# A helical minibinder for an ArsR-type helix-turn-helix protein

Target, an HTH arsR-type domain-containing protein: MNDPLSAAAEPTRRRILQLLARGPRTVGQISAEFTVTRSAISQHLLLLAGVGLVEAEKVGRERHYRVVPSGLRALQAEIDRFWTDELDQLVADAHEMRKHA

Starting binder, 77 residues: MSEKEFEKELKRLTKKYSKKLKKANEEQAELIYELFEISVSVEGILNGNLEAAKEAIKEFKKEFEKAIKKIRKRKKQ

In silico complex, binder last:
Amino acid sequence: MNDPLSAAAEPTRRRILQLLARGPRTVGQISAEFTVTRSAISQHLLLLAGVGLVEAEKVGRERHYRVVPSGLRALQAEIDRFWTDELDQLVADAHEMRKHA
Amino acid sequence: MSEKEFEKELKRLTKKYSKKLKKANEEQAELIYELFEISVSVEGILNGNLEAAKEAIKEFKKEFEKAIKKIRKRKKQ
């Protein structure tokens, strides 16, 4: 449930990761790129941080979020493992992720 | 990884996922597309080349749409 693949399965969180790939950003800077609320962006970031895909760094009085390369590599390894499973099991695992999204 | 090597790796990934699409039912095809998008996005981020990643996803989306049409035809027959 609290795994990187489930976290990255949601499209907004993927777009946040892509944005952060260009450099660290505050919640305000990220929120400016989306139509969802600032609160929703914060919740996405907390979930991504909880699974190790992003991290917050205090710069002055603000928190800047950045991607965590080791977390991204771990996510890729998880995708590779799922890929070696039978297609039926892979579909079942995806249904479980969607039920909790 | 050089830009040329990264593009080569993206072509390898696209081919691998395309082969799986050909054997997939509709639910499996949707999952294959989602995993492709996640995987290629991660590689683009790690290799600092989001443009190549975006192009690969765009091309694979065309393959996905063709596969979905084929799957739906088989269901009707």
């Amino acid at each position: 449930m609290n795994d990187p693949l489930s976290a990255a399965a949601e499209p907004t969180r993927r777009r946040i990761l892509q944005l952060l790939a260009r450099g660290p950003r505050t919640v305000g800077q990220i929120s400016a790129e989306f139509t969802v609320t600032r609160s929703a962006i914060s919740q996405h970031l907390l979930l991504l941080a909880g699974v190790g895909l992003v991290e917050a760094e205090k710069v002055g009085r603000e928190r800047h979020y950045r991607v965590v390369p080791s977390g991204l590599r771990a996510l890729q390894a998880e995708i590779d493992r799922f890929w070696t499973d039978e297609l039926d099991q892979l579909v079942a695992d995806a249904h479980e992720m969607r039920k909790h999204a | 990884m050089s830009e040329k090597e990264f593009e080569k790796e993206l072509k390898r990934l696209t081919k691998k996922y395309s082969k799986k699409l050909k054997k997939a039912n509709e639910e499996q095809a949707e999952l294959i597309y989602e995993l492709f998008e996640i995987s290629v996005s991660v590689e683009g981020i790690l290799n600092g080349n989001l443009e190549a990643a975006k192009e690969a996803i765009k091309e694979f989306k065309k393959e996905f749409e063709k596969a979905i049409k084929k799957i739906r035809k088989r269901k009707k027959q």

The site is a mostly helical surface of the target, combining nonpolar residues such as L5, A8, L17, L72, I79 and W83 with polar R14, Q18 and Q76. The binder lays helix 2 across it, while helix 1 reaches W83. All structures and binding outcomes here are computed; none is measured.

Each mutant is built on the best design so far, the incumbent, and compared with it. Mutations are always in the binder, and the residues they are said to contact are the target's.

## 1. E34G + E37Q

On helix 2, E34 grazes A9 and R14, while E37 forms a salt bridge with R14. The predicted verdict is strongly affinity-reducing, and no reliable pose emerges. Glycine may destabilize the helix, though the two effects cannot be separated here.

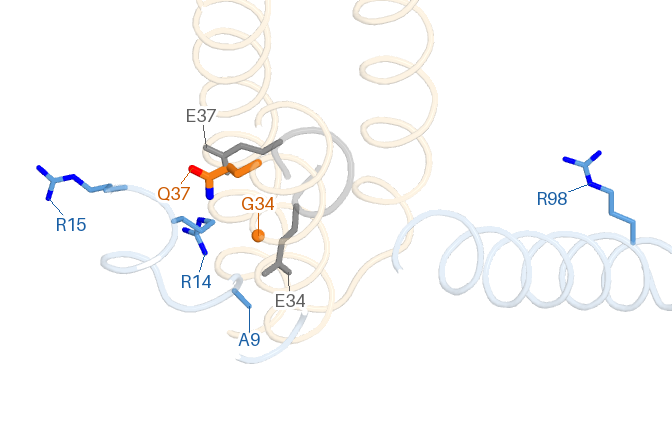
E34G + E37Q near target A9 and R14, with old side chains gray, new ones orange and target residues blue. Dashes in these pictures mark polar contacts in a single prediction; a bond that most other predictions lack is treated as absent in the text.

## 2. I38T + L46A

Along helix 2, I38 rests against A8, R14 and I79, and L46 against P69, L72 and R73. The mutant shows far poorer predicted binding and cannot be placed confidently. Both replacements shed nonpolar surface, probably leaving the interface underfilled.

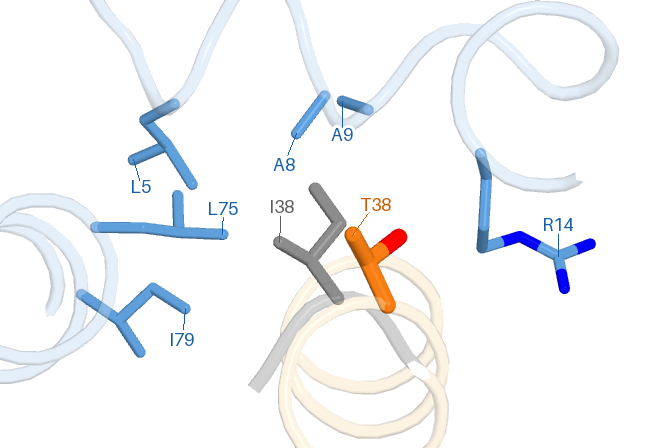
I38T near target A8, R14 and I79.

## 3. E43P

E43, in helix 2, lies against Q76. Under E43P, modelled affinity moves downward and the pose becomes uncertain. Proline lacks a backbone NH and likely distorts the main binding helix.

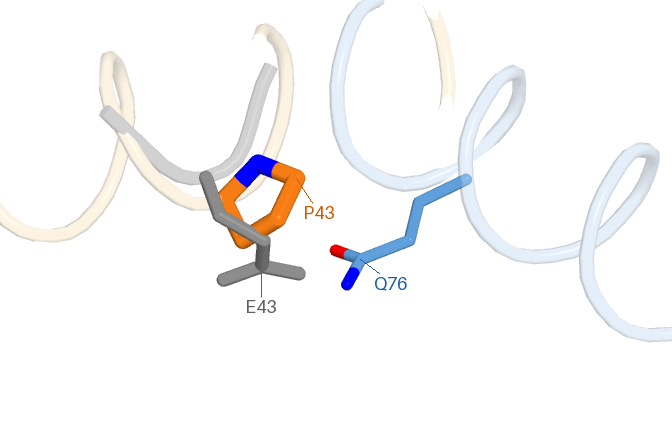
E43P beside target Q76.

## 4. K16F + E34T

K16, on helix 1, has no steady partner, and E34 only brushes A9 and R14. In silico, affinity improves, and this mutant becomes the incumbent. F16 packs against W83 and T34 against A9, while E37 adds packing on R14. Either mutation could help by supplying nonpolar contact, apparently outweighing a new approach of like charges between binder K54 and target R22.

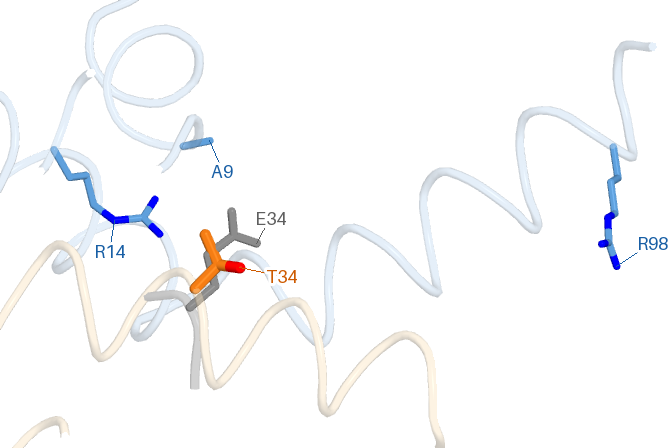
E34T near target A9 and R14.

## 5. E37I + E43D

E37 packs and pairs its charge with R14, while E43 scarcely reaches Q76. Predicted binding is greatly reduced, with no dependable pose. Isoleucine offers arginine no polar partner, and both new residues favor a helix less than glutamate does; either could matter.

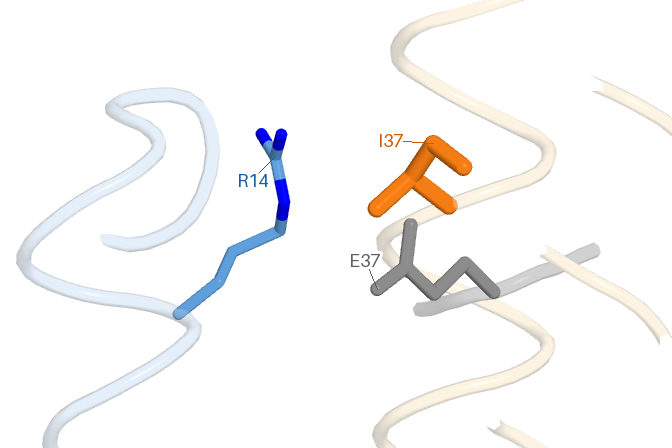
E37I beside target R14.

## 6. I38D + I45K

On helix 2, I38 contacts A8, R14, L75 and I79, and I45 contacts L17, A21 and L72. The model marks this pair as sharply affinity-reducing and finds no convincing pose. Burying charges against these largely nonpolar patches would carry a steep cost in lost hydration.

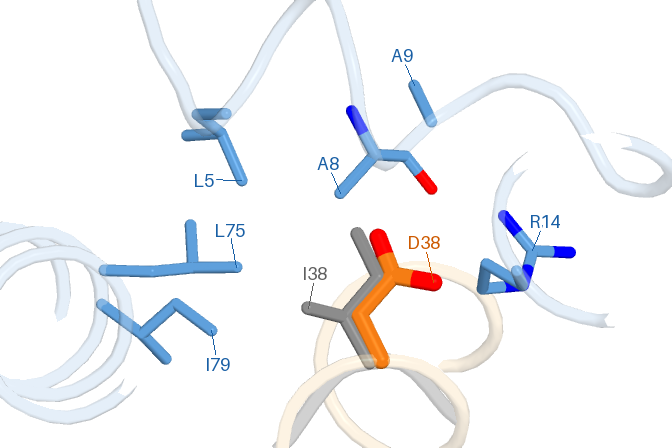
I38D, laid onto the earlier pose, near target A8, L75 and I79.

## 7. S41L + V42I

In the middle of helix 2, S41 hydrogen-bonds to Q18 and V42 touches L72 and L75. The mutant shows far better predicted binding and takes over as incumbent. L41 trades the hydrogen bond for packing on R14 and Q18, and I42 extends to Q76, although binder S39 stops packing on I79. Together, the larger side chains probably fill spare room; even polar target residues have carbon stems to pack against.

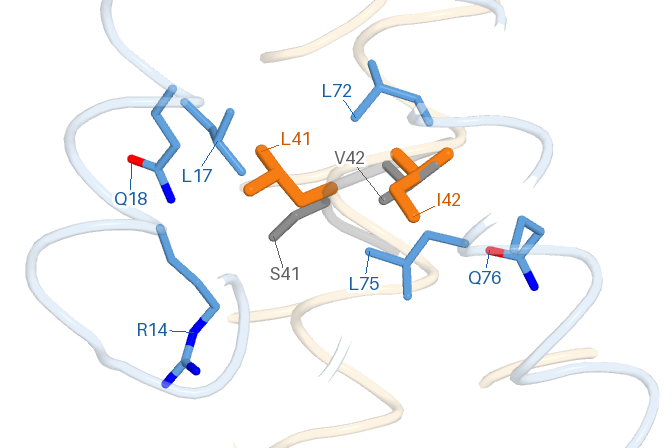
S41L + V42I near target R14, Q18, L72, L75 and Q76.

## 8. K23V

K23, on helix 1, makes no lasting target contact. Under K23V, computed affinity hardly moves, and the incumbent stays. Valine finds no partner either, as suits a position outside the interface.

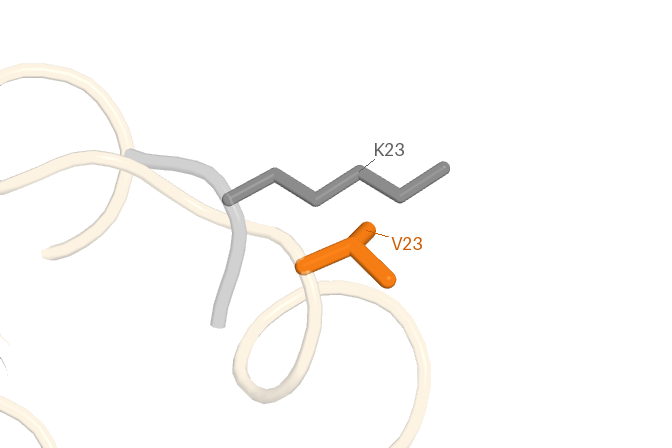
K23V, with no target residue close enough to draw.

## 9. Y17E + E37Q

Y17, on helix 1, packs on W83 and hydrogen-bonds to it; E37 holds its salt bridge to R14. In silico, affinity falls far below the incumbent's. Q37 packs on and hydrogen-bonds to R14. E17 still touches W83 but loses the hydrogen bond, and binder F16 and K20 stop packing there, though K20 bonds to that residue's backbone. Disruption around the tryptophan is a plausible cause.

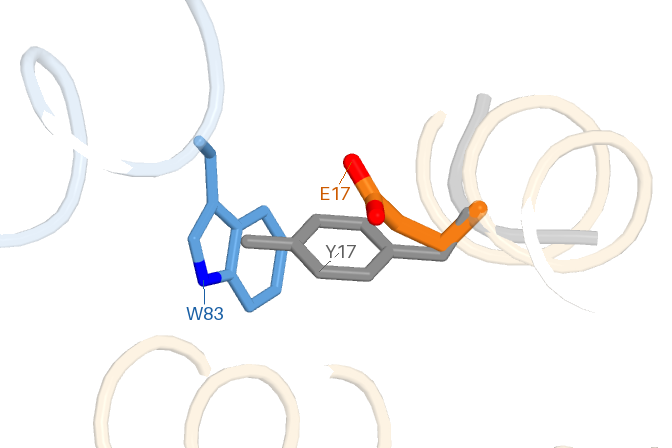
Y17E beside target W83, with the old binder laid onto the new pose.

## 10. E37V + E51Q

E37 forms a salt bridge with R14, and E51, on helix 3, forms one with R22. The mutant has much weaker predicted binding. V37 keeps only packing on R14, and Q51 has no steady contact. Leaving both arginines without these polar partners may be the cost.

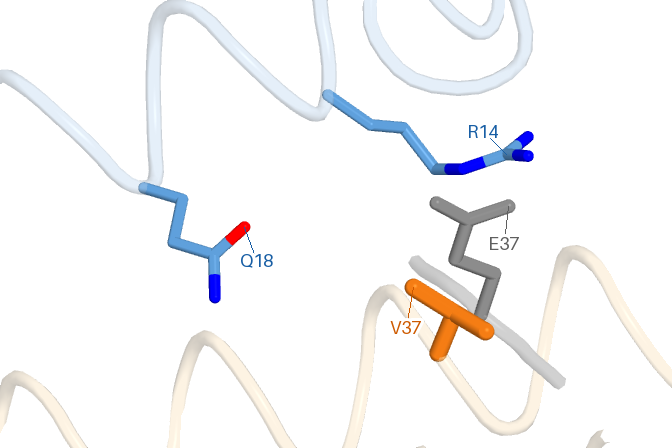
E37V near target R14 and Q18.

## 11. K20R + E37D

K20, on helix 1, packs on W83 and forms a salt bridge with E86; E37 pairs with R14. The prediction is essentially affinity-neutral, so the incumbent remains. Both charges and both bridges survive, which probably explains the tie. Added packing of R20 on E86 and of binder L50 on R22 brings no clear benefit.

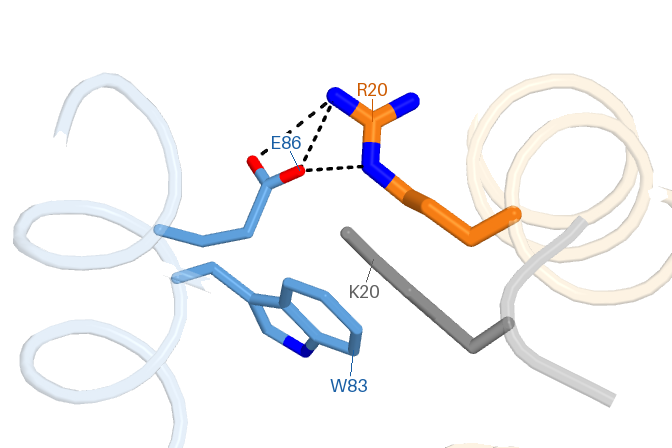
K20R near target W83 and E86.

## 12. E43M + I45Q

E43 skims Q76, while I45 sits against A21 and L72. The mutant shows far poorer modelled binding and adopts a different pose. M43 has no steady contact, and Q45 hydrogen-bonds to the backbone of A21 in place of the old packing. Losing a nonpolar anchor may let the binder shift.

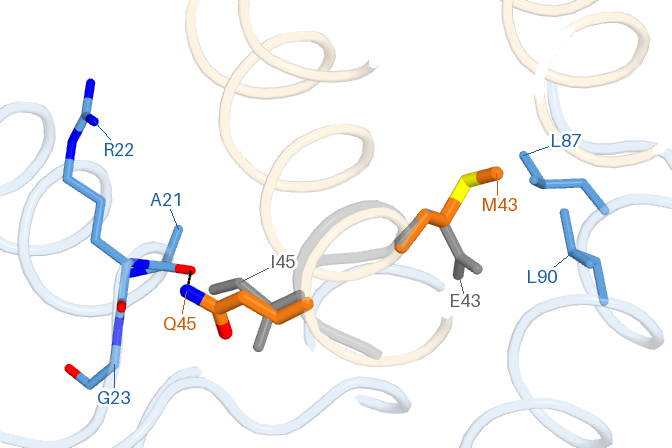
E43M + I45Q near target A21, R22 and L87, with the old binder laid onto the new pose.

## 13. E37W + I38W

E37 engages R14, and its neighbor I38 fits against A8, L75 and I79. Under this pair, predicted affinity drops steeply and no trustworthy pose remains. Two adjacent tryptophans are probably too bulky for the space.

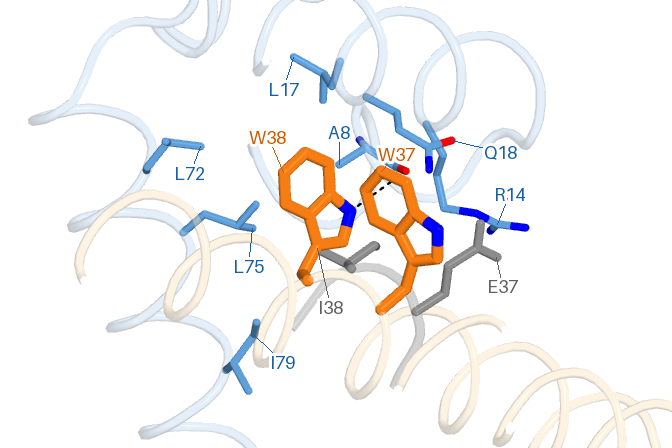
E37W + I38W near target A8, R14, L75 and I79.

## 14. Y17S + L35H

Y17 packs on and hydrogen-bonds to W83, while L35, on helix 2, contacts L5, F82 and W83. In silico, affinity declines greatly. S17 barely reaches W83. H35 keeps leucine's partners and adds I79, but puts a polar ring in nonpolar surroundings, so either mutation may be responsible.

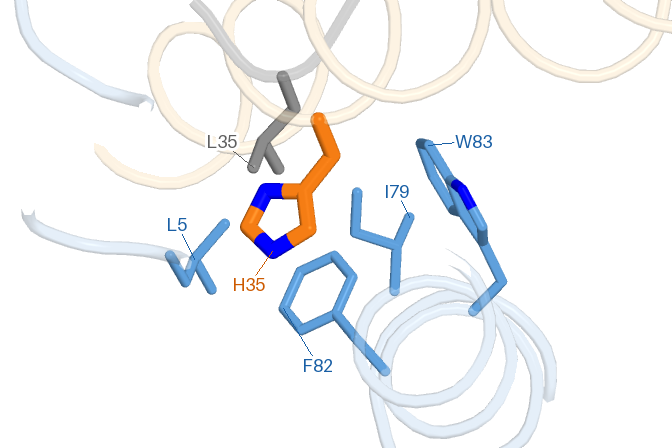
L35H among target L5, I79, F82 and W83.

## 15. Y17F

Y17 meets W83 through both packing and a hydrogen bond. The mutant has reduced predicted binding. F17 retains the packing but not the bond. Since only the hydroxyl is removed, that group appears to contribute in its own right.

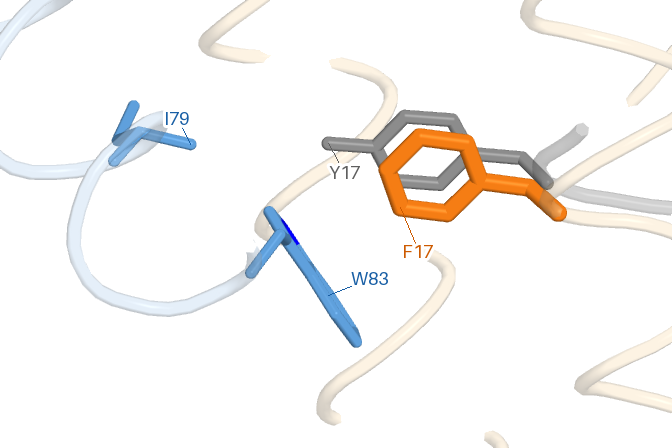
Y17F near target I79 and W83.

## 16. Y17I + E43H

Y17 makes its two kinds of contact with W83, and E43 lightly touches Q76. The computed verdict is affinity-reducing. H43 stays as marginal as glutamate. I17 packs on W83 without a hydrogen bond, and binder K20 loses its packing there, pointing to the tryptophan patch as the likelier source.

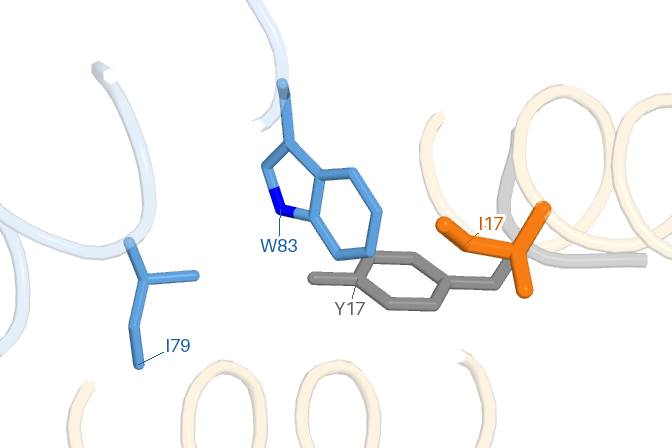
Y17I near target I79 and W83.

## 17. E37Q

E37 both packs against R14 and forms a salt bridge with it. The mutant shows better predicted binding and becomes the incumbent. Q37 keeps the packing without the bridge, and the contacts do not explain the gain. The result does suggest that the losses in mutants 1 and 9 came from the accompanying mutations, although mutant 1 had a different background.

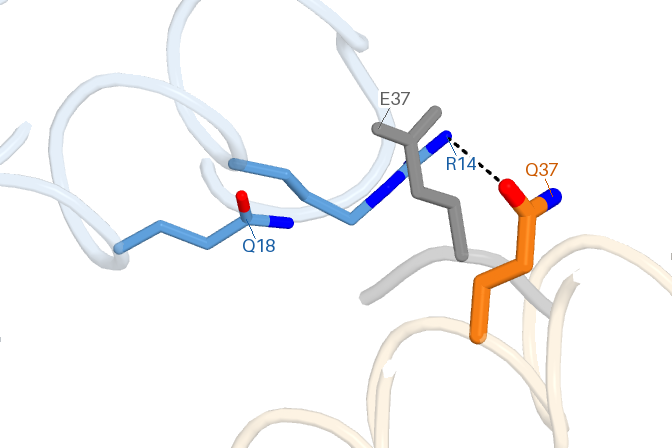
E37Q near target R14 and Q18.

## 18. Y17W + I32R

Y17 is packed and hydrogen-bonded against W83, which I32, on helix 2, only grazes. Under this pair, modelled affinity moves far downward. R32 gains packing on W83 and a salt bridge with E86. However, W17 packs without the hydrogen bond, and binder F16 and K20 lose their packing on W83, perhaps crowded out by the larger newcomers.

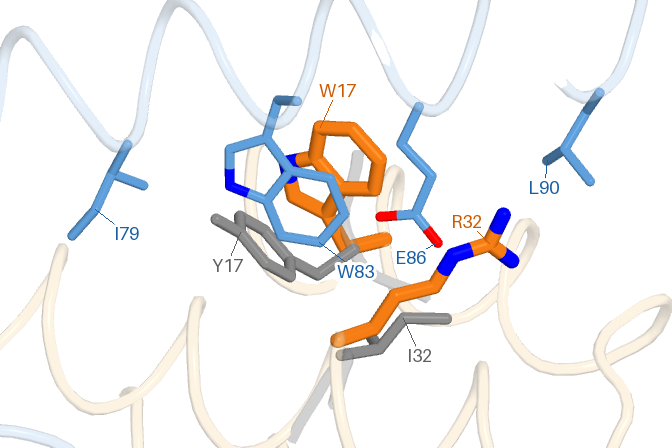
Y17W + I32R near target W83 and E86.

## 19. L41K

L41, on helix 2, lies against R14 and Q18. In silico, affinity falls far below the incumbent's, and no confident placement is found. Lysine likely spoils the nonpolar packing while setting a positive charge beside R14.

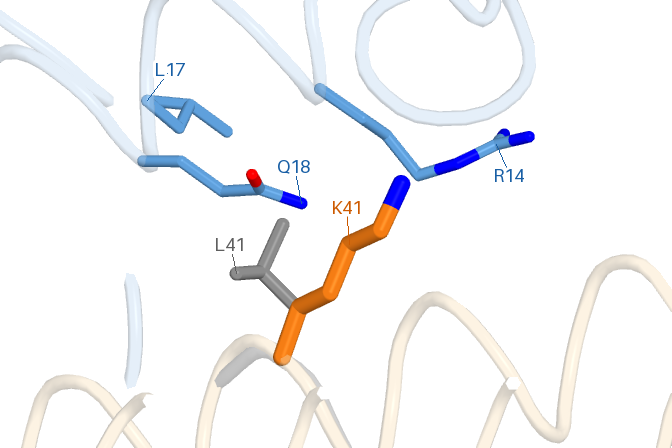
L41K, laid onto the earlier pose, near target R14, L17 and Q18.

## The best design and what the target favors

The best design is mutant 17, which carries K16F + E34T + E37Q + S41L + V42I. It is predicted to bind far better than the start, with a confidently modelled interface.

Final sequence: MSEKEFEKELKRLTKFYSKKLKKANEEQAELIYTLFQISVLIEGILNGNLEAAKEAIKEFKKEFEKAIKKIRKRKKQ

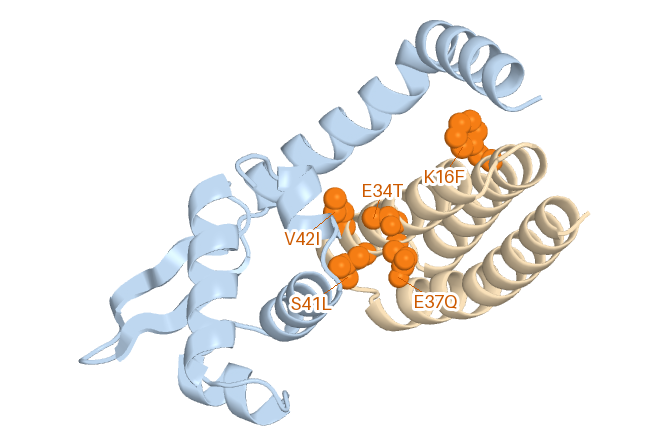
The final complex, with the target pale blue, the binder pale orange and side chains that differ from the start as orange spheres.

The predictions favor a continuous aliphatic face on binder helix 2. L35 covers target L5, F82 and W83; I38 covers A8, L75 and I79; L41 and I42 span R14, Q18, L72, L75 and Q76; and I45 and L46 reach L17, A21, P69 and L72. Binder T34 against A9 and a hydrogen bond from S39 to Q76 flank this face. Most of these positions were changed only in pairs, so their individual shares remain uncertain.

At target W83, the predictions favor tyrosine at binder position 17, supplying both ring and hydroxyl, with F16 and K20 packed alongside. Beside target R14, position 37 does best with polar, uncharged glutamine; a salt bridge there appears dispensable.

The modelled losses argue against charged or polar replacements in the aliphatic face, especially lysine at 41, and against shrinking that face or crowding it with tryptophans. They also disfavor proline, and probably glycine, within helix 2, and any new contact gained at the expense of the packing around target W83.